The target was an XRE family transcriptional regulator from Actinomycetes, or possibly one domain of it: MNSTHGEHAVWRRSGQHSEAYDEARRGFLLGKMVYDRRTELGLSQRELADRAGMTQPQVSRLEGGGTTPSIALLERLAEALNADLSIGFTPHSAA

The starting binder was a 121-residue nanobody: QGQLVESGGGLVQPGGSLRLSCADAGDIFGSRSKAWYRQAPGKERELVARIYYGGVADYADFVKGRFTISRDNAKSTLYLQMNSLKPEDTAMYYCARPRGIGLTSRRDLYWGQGTRVTVSA

Here is the predicted structure of the unmutated complex.
């Protein structure tokens, strides 16, 4: 909903979102992955925080989509969650 | 080099104590989780204790209460305090840590050369 007015406004594709929306969505997806794995293991937020060297409010904020963790923090979380961290680039199949 | 180097093993009588150390020059920031494993002759390596970055520790059932794992992150050094040692604790003791982020996302471990603990009855 961030399109400009006027007949000569920048072309937009259906389904585009604001930068703020995209950032919130990415944070939510990451937080959901942490929440899902933590609950699968039966860990409280405090227990996860203690493993990862975080505070419980920091874990809560992360799970709620309110932070963008560094790669170093993601490594600590993966280890605390008995999970592998995998980072890669998937090339687009079309030229 | 990034090698793990264990020390502190030796010969001890039952009921005795030893403190194992592991220097981990490859963990420059002291940030990785680390573990002690052991291998008795003719047996597979088995987890003894693991410690997370935040200091929370997990122990195998057979060593709970007798051993304490700890770490000094500033020195990238891992410790295992072993008390009330029994002849069945006789084994080679290894420290280990994850290799970190890799292309395959597999969890492989770096291993040290080990330090021998012998508890003679």
């Amino acid at each position: 909903m961030n399109s400009t007015h006027g007949e000569h406004a920048v072309w937009r594709r259906s389904g585009q979102h604001s930068e703020a929306y995209d950032e919130a969505r990415r944070g939510f997806l990451l937080g959901k992955m942490v929440y899902d794995r933590r609950t699968e293991l039966g860990l409280s937020q405090r227990e996860l925080a203690d493993r990862a060297g975080m505070t419980q409010p920091q874990v809560s904020r992360l799970e709620g989509g309110g932070t963008t963790p560094s790669i170093a923090l993601l490594e600590r979380l993966a280890e605390a969650l008995n999970a592998d961290l995998s980072i890669g680039f998937t090339p687009h199949s079309a030229a | 080099q990034g090698q793990l180097v264990e020390s502190g093993g030796g010969l001890v009588q039952p009921g005795g104590s030893l403190r194992l150390s592991c220097a981990d020059a490859g963990d420059i920031f002291g940030s990785r989780s680390k573990a002690w494993y052991r291998q008795a002759p003719g047996k597979e390596r088995e987890l003894v204790a693991r410690i997370y970055y935040g200091g929370v520790a997990d122990y195998a059932d057979f060593v709970k209460g007798r051993f304490t794992i700890s770490r000094d992150n500033a020195k990238s050094t891992l410790y295992l305090q072993m008390n009330s040692l029994k002849p069945e604790d006789t084994a080679m003791y290894y420290c280990a840590r994850p290799r970190g982020i890799g292309l395959t996302s597999r969890r492989d471990l770096y291993w040290g050369q080990g330090t021998r603990v012998t508890v003679s009855a």

Residues are numbered sequentially along each chain, not by an antibody scheme. The site comprised target residues Asp50 to Gly53, a helical stretch from Glu75 to Ala80, and the loop from Asn82 to Ser86. Binder Arg32 and Ser33, in CDR1, engaged target Glu79, while CDR2 gathered around target Arg51. In CDR3, Ile101 rested against target Glu75 and Leu85, and binder Arg107 formed a salt bridge with target Asp84. All interfaces were modelled, and effects on binding were computed from them rather than measured.

## Trial 1: binder positions 101 and 108

Mutating Ile101 to Pro and Asp108 to Ser was predicted to boost binding, giving the first working design. Proline kept the contact with target Glu75 but not Leu85, and serine removed a negative charge near target Asp84. The pose shifted: binder Asp58 gained a salt bridge with target Arg51, Gly102 a backbone hydrogen bond with target Leu85, and Thr104 a contact with target Glu79. Neither mutation could be credited alone.

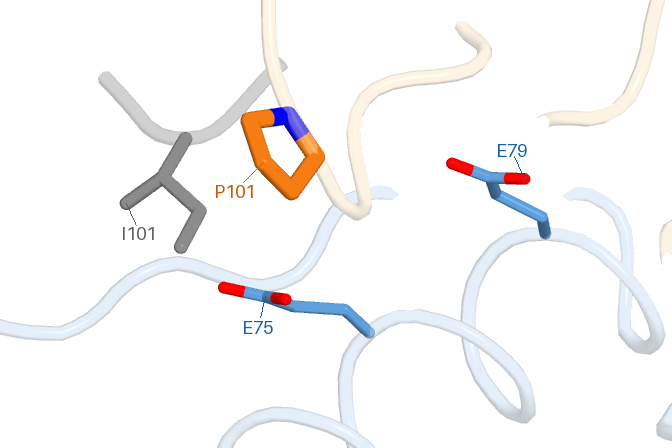
Ile101 to Pro near target Glu75 and Glu79, with the old binder overlaid on the new pose, the old side chain gray, the new orange and target residues blue. Each close-up shows one of several predicted models, with close polar atoms joined by dashes; the text counts only contacts that most of the models share.

## Trial 2: binder position 103

Leu103 to Arg was predicted to be beneficial and was carried forward. Leucine had only grazed target Asp84 and Leu85, whereas arginine lay against Asp84 and formed a salt bridge with it. This charge pairing apparently outweighed the loss of binder Thr104's contacts with target Ala83 and Asp84.

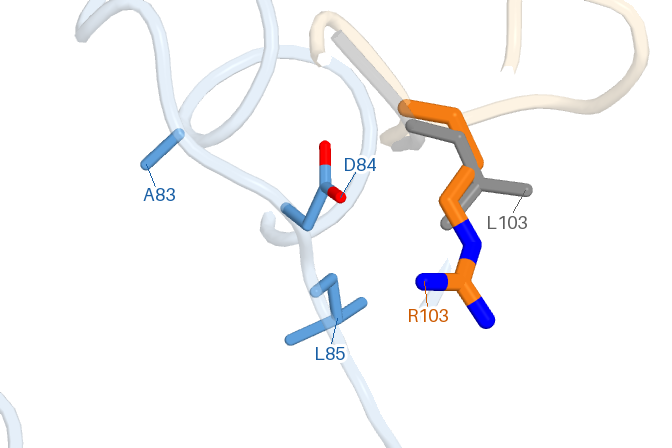
Leu103 to Arg beside target Ala83, Asp84 and Leu85.

## Trial 3: binder positions 102 and 103

With Gly102 to Asn and Arg103 to Leu, the nanobody was predicted to bind far worse, and neither mutation was kept. Position 102 lost its backbone hydrogen bonds to target Glu79 and Leu85. In a shifted pose, leucine reached target Ile71, Glu75 and Ile87, but the salt bridge with Asp84 was gone. Glycine, lacking a side chain, may have let the two backbones approach closely.

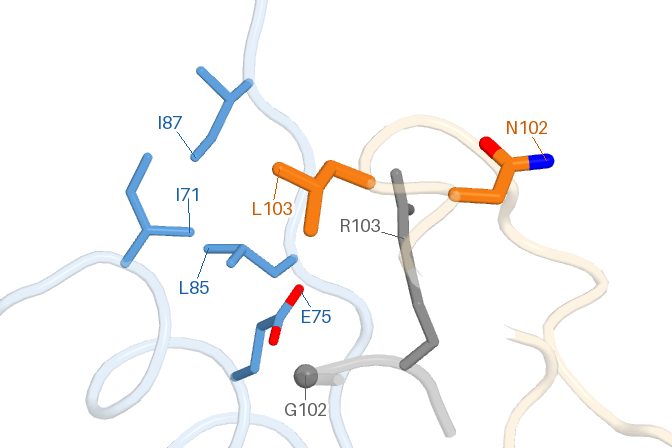
Gly102 to Asn and Arg103 to Leu, binders overlaid, with target Ile71, Glu75, Leu85 and Ile87.

## Trial 4: binder positions 33 and 100

Ser33 to Thr with Gly100 to Ala was predicted to boost binding, and both entered the working design. Threonine preserved serine's hydrogen bonds and packing with target Glu79, which Gly100 had merely brushed; alanine made no stable contact. The contacts did not explain the gain, although both new residues could restrict loop flexibility.

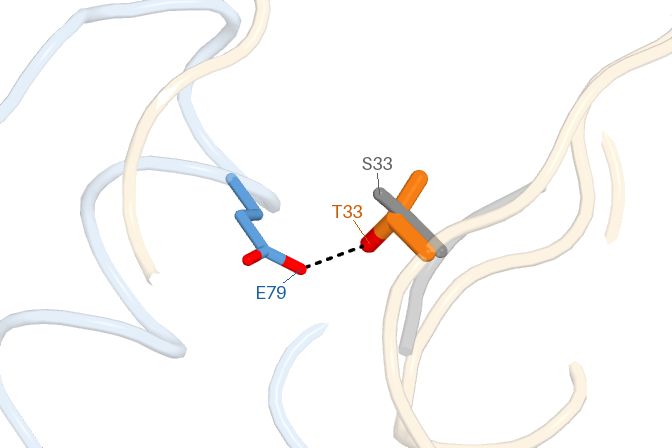
Ser33 to Thr beside target Glu79.

## Trial 5: binder positions 55 and 103

Gly55 to Lys and Arg103 to Asn were together predicted to be strongly deleterious and were discarded. By this stage, Arg103 lay against target Asp84 and hydrogen-bonded to the target's Leu85 backbone. The shorter, neutral asparagine kept only the packing, and binder Thr104 lost its bond to target Ala83. Lysine found no steady partner where glycine had skimmed target Asp50.

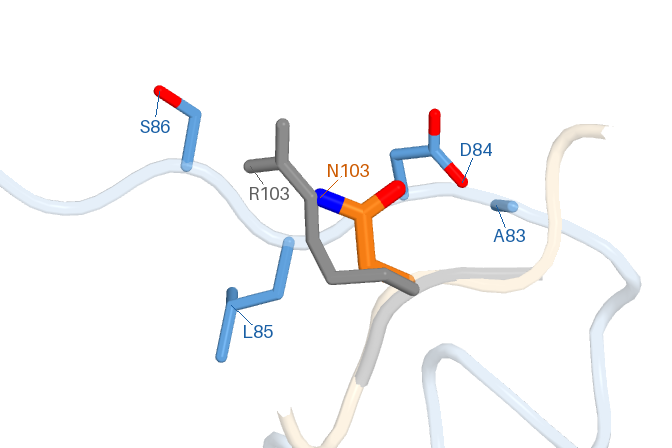
Arg103 to Asn alongside target Ala83 to Ser86.

## Trial 6: binder position 101

Pro101 to Asn was predicted to diminish binding greatly, so proline stayed. Contact with target Glu75 disappeared and the pose moved. Binder Gly102 lost its bonds to target Glu79 and Leu85, and Tyr52 its bond to target Asn82, although binder Arg32 regained its salt bridge with target Glu79. This single mutation suggested that proline's ring held the neighbouring backbone in position for hydrogen bonding.

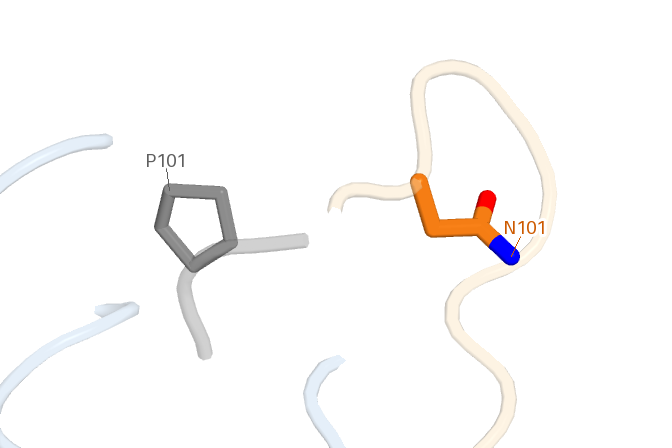
Pro101 to Asn, binders overlaid, with no target residue near enough to draw.

## Trial 7: binder positions 55 and 101

A variant carrying Gly55 to Ala and Pro101 to Asp was predicted to bind far worse and was set aside. Neither new residue held a target contact, and aspartate may have been repelled by target Glu75, proline's former partner. The displaced binder made new CDR1 contacts, but brought its Asp27 near target Glu75 and lost its bonds to target Asn82 and salt bridge with target Arg51.

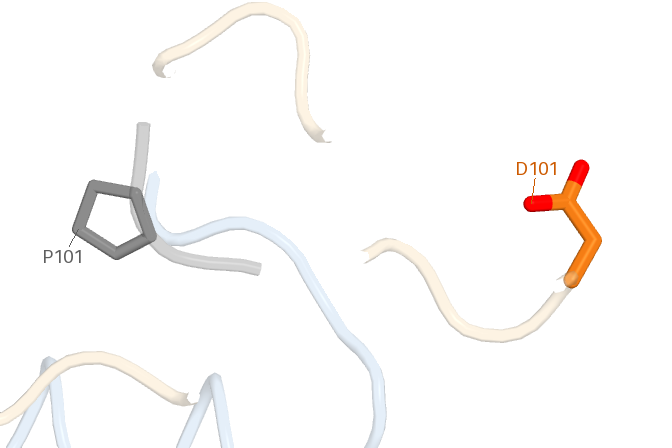
Pro101 to Asp, binders overlaid, with no target residue within drawing range.

## Trial 8: binder positions 50 and 108

Arg50 to Lys with Ser108 to Met was predicted to be roughly neutral, leaving the working design unchanged. Lysine reproduced arginine's hydrogen bond to target Asn82, and methionine, like serine, scarcely reached target Asp84. Binder Tyr52 lost its own bond to target Asn82 at little apparent cost.

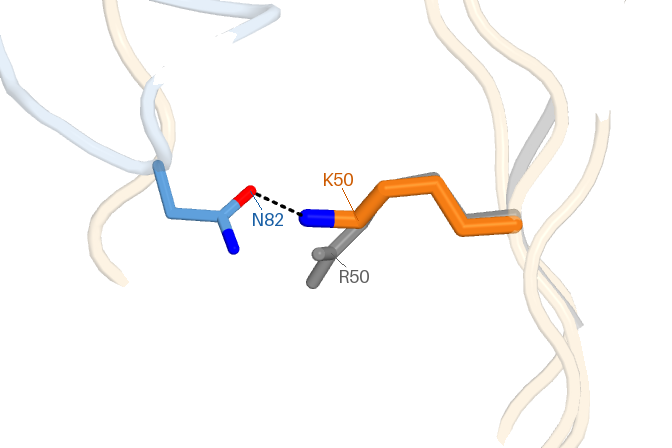
Arg50 to Lys beside target Asn82.

## Trial 9: binder positions 101 and 108

Pro101 to Leu and Ser108 to Asp were predicted to diminish binding and were not adopted. Leucine maintained proline's contact with target Glu75, but aspartate placed a negative charge close to target Asp84. Repulsion, a looser loop or both could have been responsible.

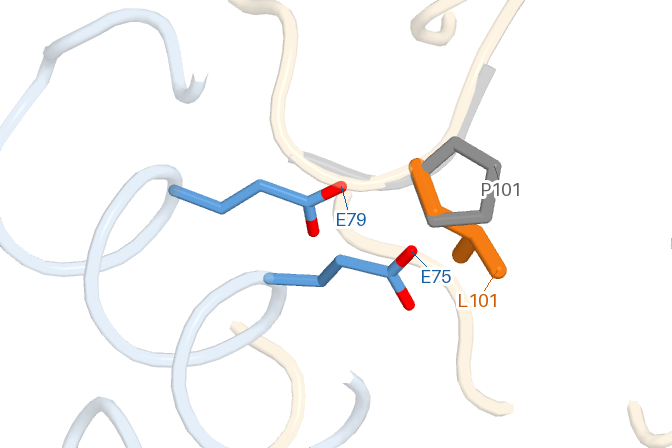
Pro101 to Leu near target Glu75 and Glu79.

## Trial 10: binder positions 101 and 103

Combining Pro101 to Val with Arg103 to Leu was predicted to be highly deleterious, and the pair was dropped. Valine extended the packing from target Glu75 to Leu85 and Ile87, but leucine gave up arginine's hold on target Asp84 and Leu85. Binder Gly102 also lost its hydrogen bonds. Added hydrophobic contact seemed a poor substitute for these polar interactions.

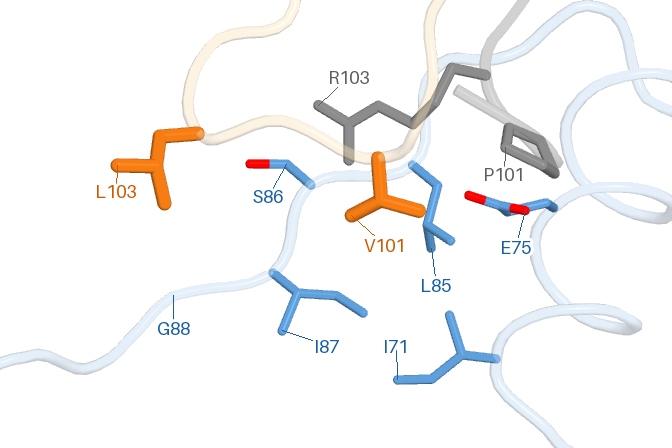
Pro101 to Val and Arg103 to Leu, binders overlaid, with target Ile71, Glu75 and Leu85 to Gly88.

## Trial 11: binder positions 32 and 54

Arg32 to Asp with Gly54 to Ala was predicted to diminish binding sharply and was rejected. Arginine had only marginal contact with target Glu79 in the working design, but aspartate set a like charge beside it. Alanine lost glycine's backbone hydrogen bond with target Arg51, perhaps because its methyl group disturbed the turn. Binder Arg50 and Tyr52 also lost their bonds to target Asn82.

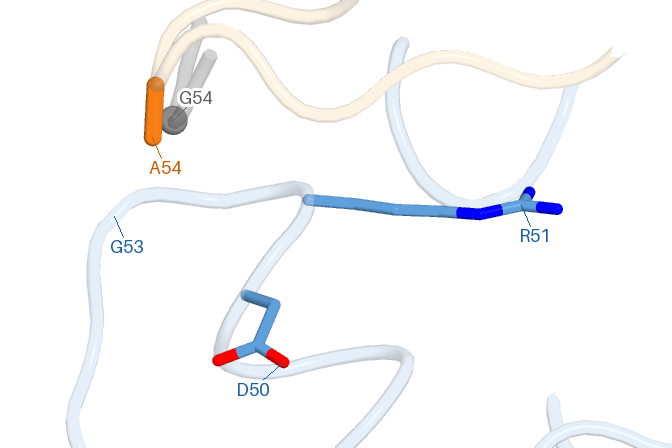
Gly54 to Ala near target Asp50, Arg51 and Gly53.

## Trial 12: binder positions 52 and 98

After Tyr52 to Gln and Pro98 to Arg, the nanobody was predicted to bind far worse, and the working design stood. Tyrosine had hydrogen-bonded to target Arg51 and Asn82 while lying against Arg51, Glu79 and Ala80; proline had hardly met target Glu79. The variant could not be placed reliably on the target, so its contacts offered no explanation.

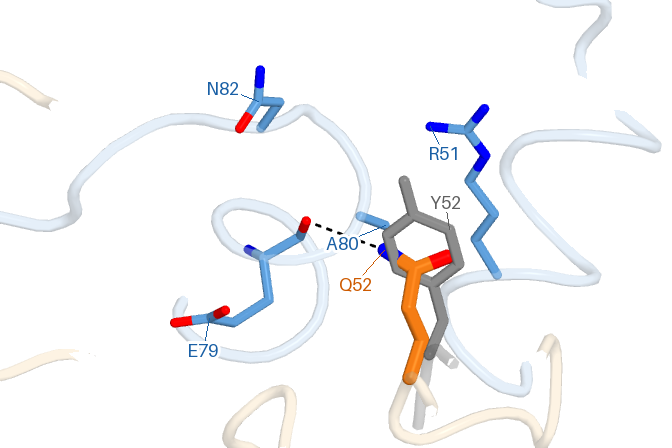
Tyr52 to Gln with target Arg51, Glu79, Ala80 and Asn82.

## Trial 13: binder positions 52 and 102

Tyr52 to Trp and Gly102 to Asn were predicted to be strongly deleterious and were not retained. Tryptophan still touched target Arg51 and Ala80 but made none of tyrosine's hydrogen bonds. Asparagine again forfeited glycine's bonds to target Glu79 and Leu85. Extra bulk at either position may have spoiled the fit.

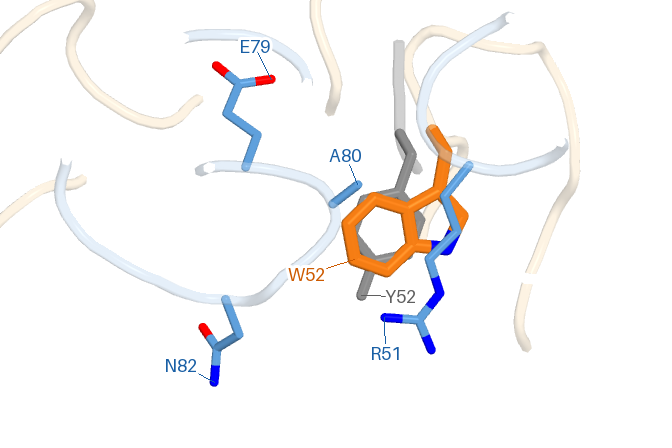
Tyr52 to Trp with target Arg51, Glu79, Ala80 and Asn82.

## Trial 14: binder positions 101 and 104

Pairing Pro101 to Tyr with Thr104 to Ser was predicted to diminish binding greatly, so neither was kept. Tyrosine added contacts with target Leu85 and Ile87, but binder Gly102 lost its bond to target Glu79. Serine, despite retaining a hydroxyl, lost threonine's packing against target Glu79 and its hydrogen bonds to target Ala83 and Asp84.

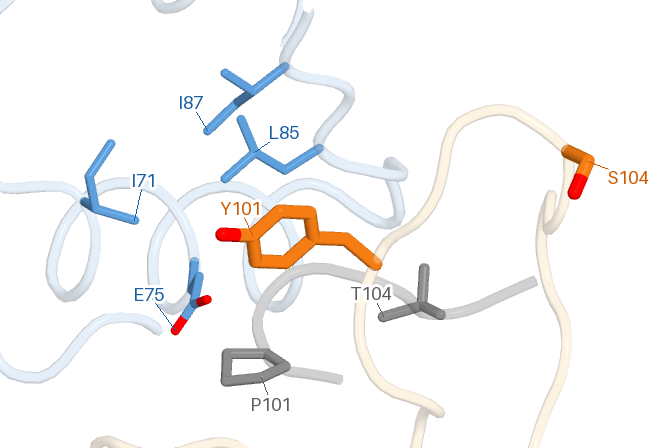
Pro101 to Tyr and Thr104 to Ser, binders overlaid, with target Ile71, Glu75, Leu85 and Ile87.

## Trial 15: binder position 53

Tyr53 to Glu alone was predicted to be highly deleterious, and tyrosine remained. Glutamate still met target Arg76 but no longer covered target Gly53, and binder Val56 parted from target Arg51. Despite the nearby positive charge, this patch appeared to prefer a broad aromatic ring to a carboxylate.

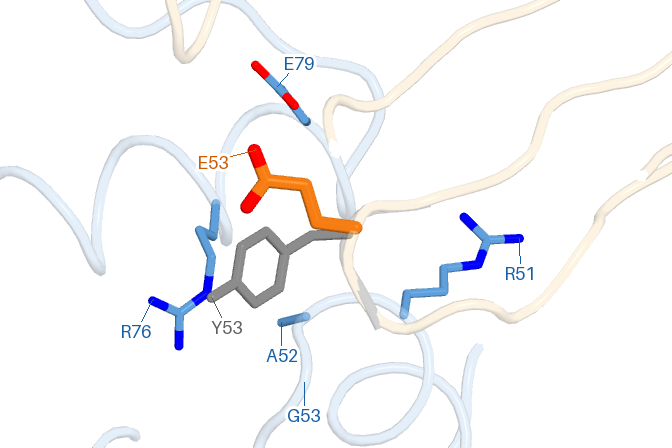
Tyr53 to Glu among target Arg51, Ala52, Gly53, Arg76 and Glu79.

## Trial 16: binder positions 103 and 104

The variant with Arg103 to Val and Thr104 to Tyr was predicted to bind far worse and went no further. Valine only brushed target Asp84 and Leu85, which arginine had engaged. Tyrosine kept the backbone bond to target Asp84 but lost threonine's contacts with target Glu79 and Ala83, possibly because it was too large.

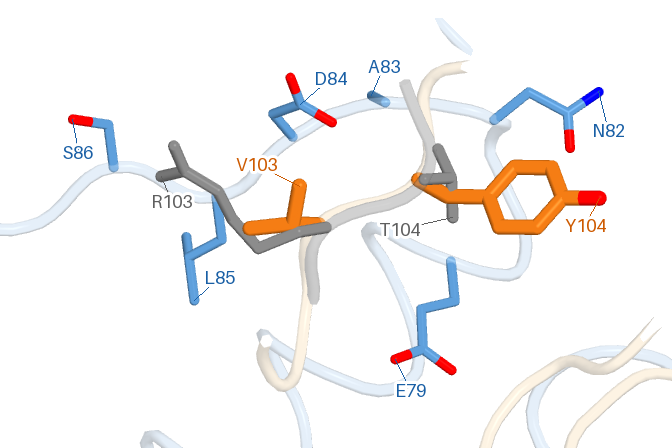
Arg103 to Val and Thr104 to Tyr beside target Glu79 and Asn82 to Ser86.

## Trial 17: binder position 104

Thr104 to Val was predicted to be about neutral, and threonine was retained. The similarly shaped valine kept the contact with target Glu79 and the backbone bond to Asp84, exchanging the hydrogen bond to target Ala83 for packing against Asn82 and Ala83. Shape therefore seemed more important than the hydroxyl. Binder Tyr52 again lost its bond to target Asn82 without evident penalty.

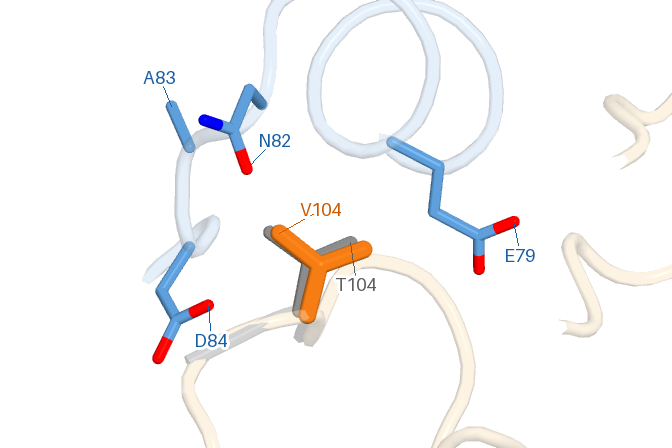
Thr104 to Val with target Glu79, Asn82, Ala83 and Asp84.

## Trial 18: binder positions 101 and 104

Pro101 to Ile with Thr104 to Ala was predicted to diminish binding severely and was discarded. Isoleucine spread beyond target Glu75 to Ile71, Leu85 and Ile87, but alanine kept none of threonine's contacts. Binder Gly102 lost its bond to target Glu79, and Arg103 its packing against target Asp84. Broader contact at position 101 apparently could not offset these losses.

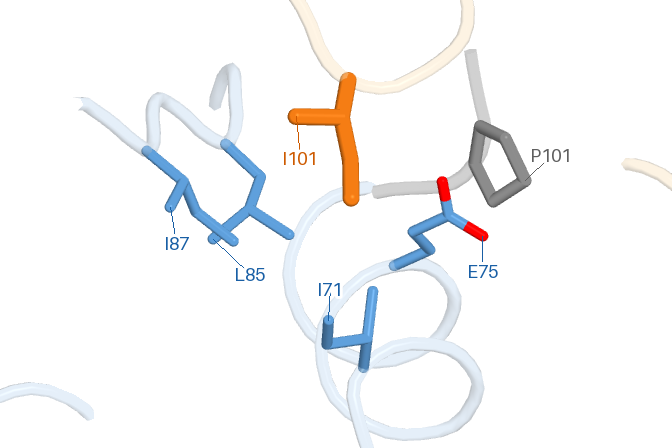
Pro101 to Ile, binders overlaid, with target Ile71, Glu75, Leu85 and Ile87.

## What the predictions favoured

The best design, from trial 4, carried Ser33 to Thr, Gly100 to Ala, Ile101 to Pro, Leu103 to Arg and Asp108 to Ser. It was predicted to bind far better than the start, with moderate confidence in its modelled interface.

Its sequence was: QGQLVESGGGLVQPGGSLRLSCADAGDIFGSRTKAWYRQAPGKERELVARIYYGGVADYADFVKGRFTISRDNAKSTLYLQMNSLKPEDTAMYYCARPRAPGRTSRRSLYWGQGTRVTVSA

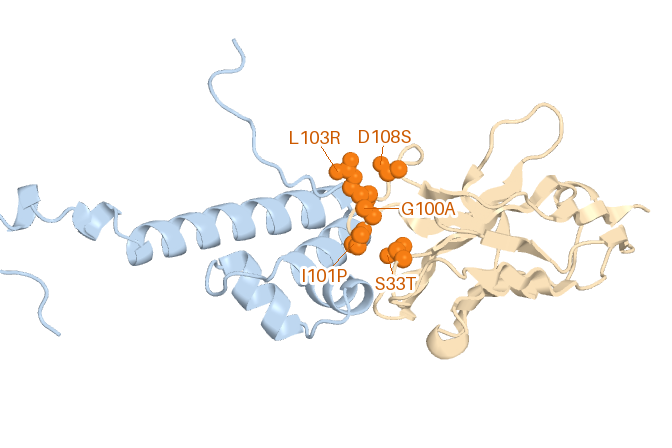
The final complex, with the target pale blue, the binder pale orange and side chains differing from the start as orange spheres.

The predictions favoured a CDR3 whose backbone could hydrogen-bond to target Glu79, Asp84 and Leu85. That meant rigid proline at 101, glycine at 102, a long, positive arginine at 103 beside target Asp84, and a small branched residue, threonine or valine, at 104. Binder Ser105 added hydrogen bonds to target Asp84, as Thr33 did to target Glu79.

In CDR2, they favoured tyrosines at 52 and 53 and glycine at 54, with Val56 and Asp58 against target Arg51, and arginine or lysine at 50 bonding to target Asn82. Single mutations supported the preferences at binder positions 53, 101, 103 and 104; the others rested on paired mutations or contacts alone. The predictions argued against acidic residues at binder positions 32, 53, 101 and 108, side chains at 54 and 102, and extra hydrophobic contact around target Ile87 gained at the expense of the CDR3 hydrogen bonds.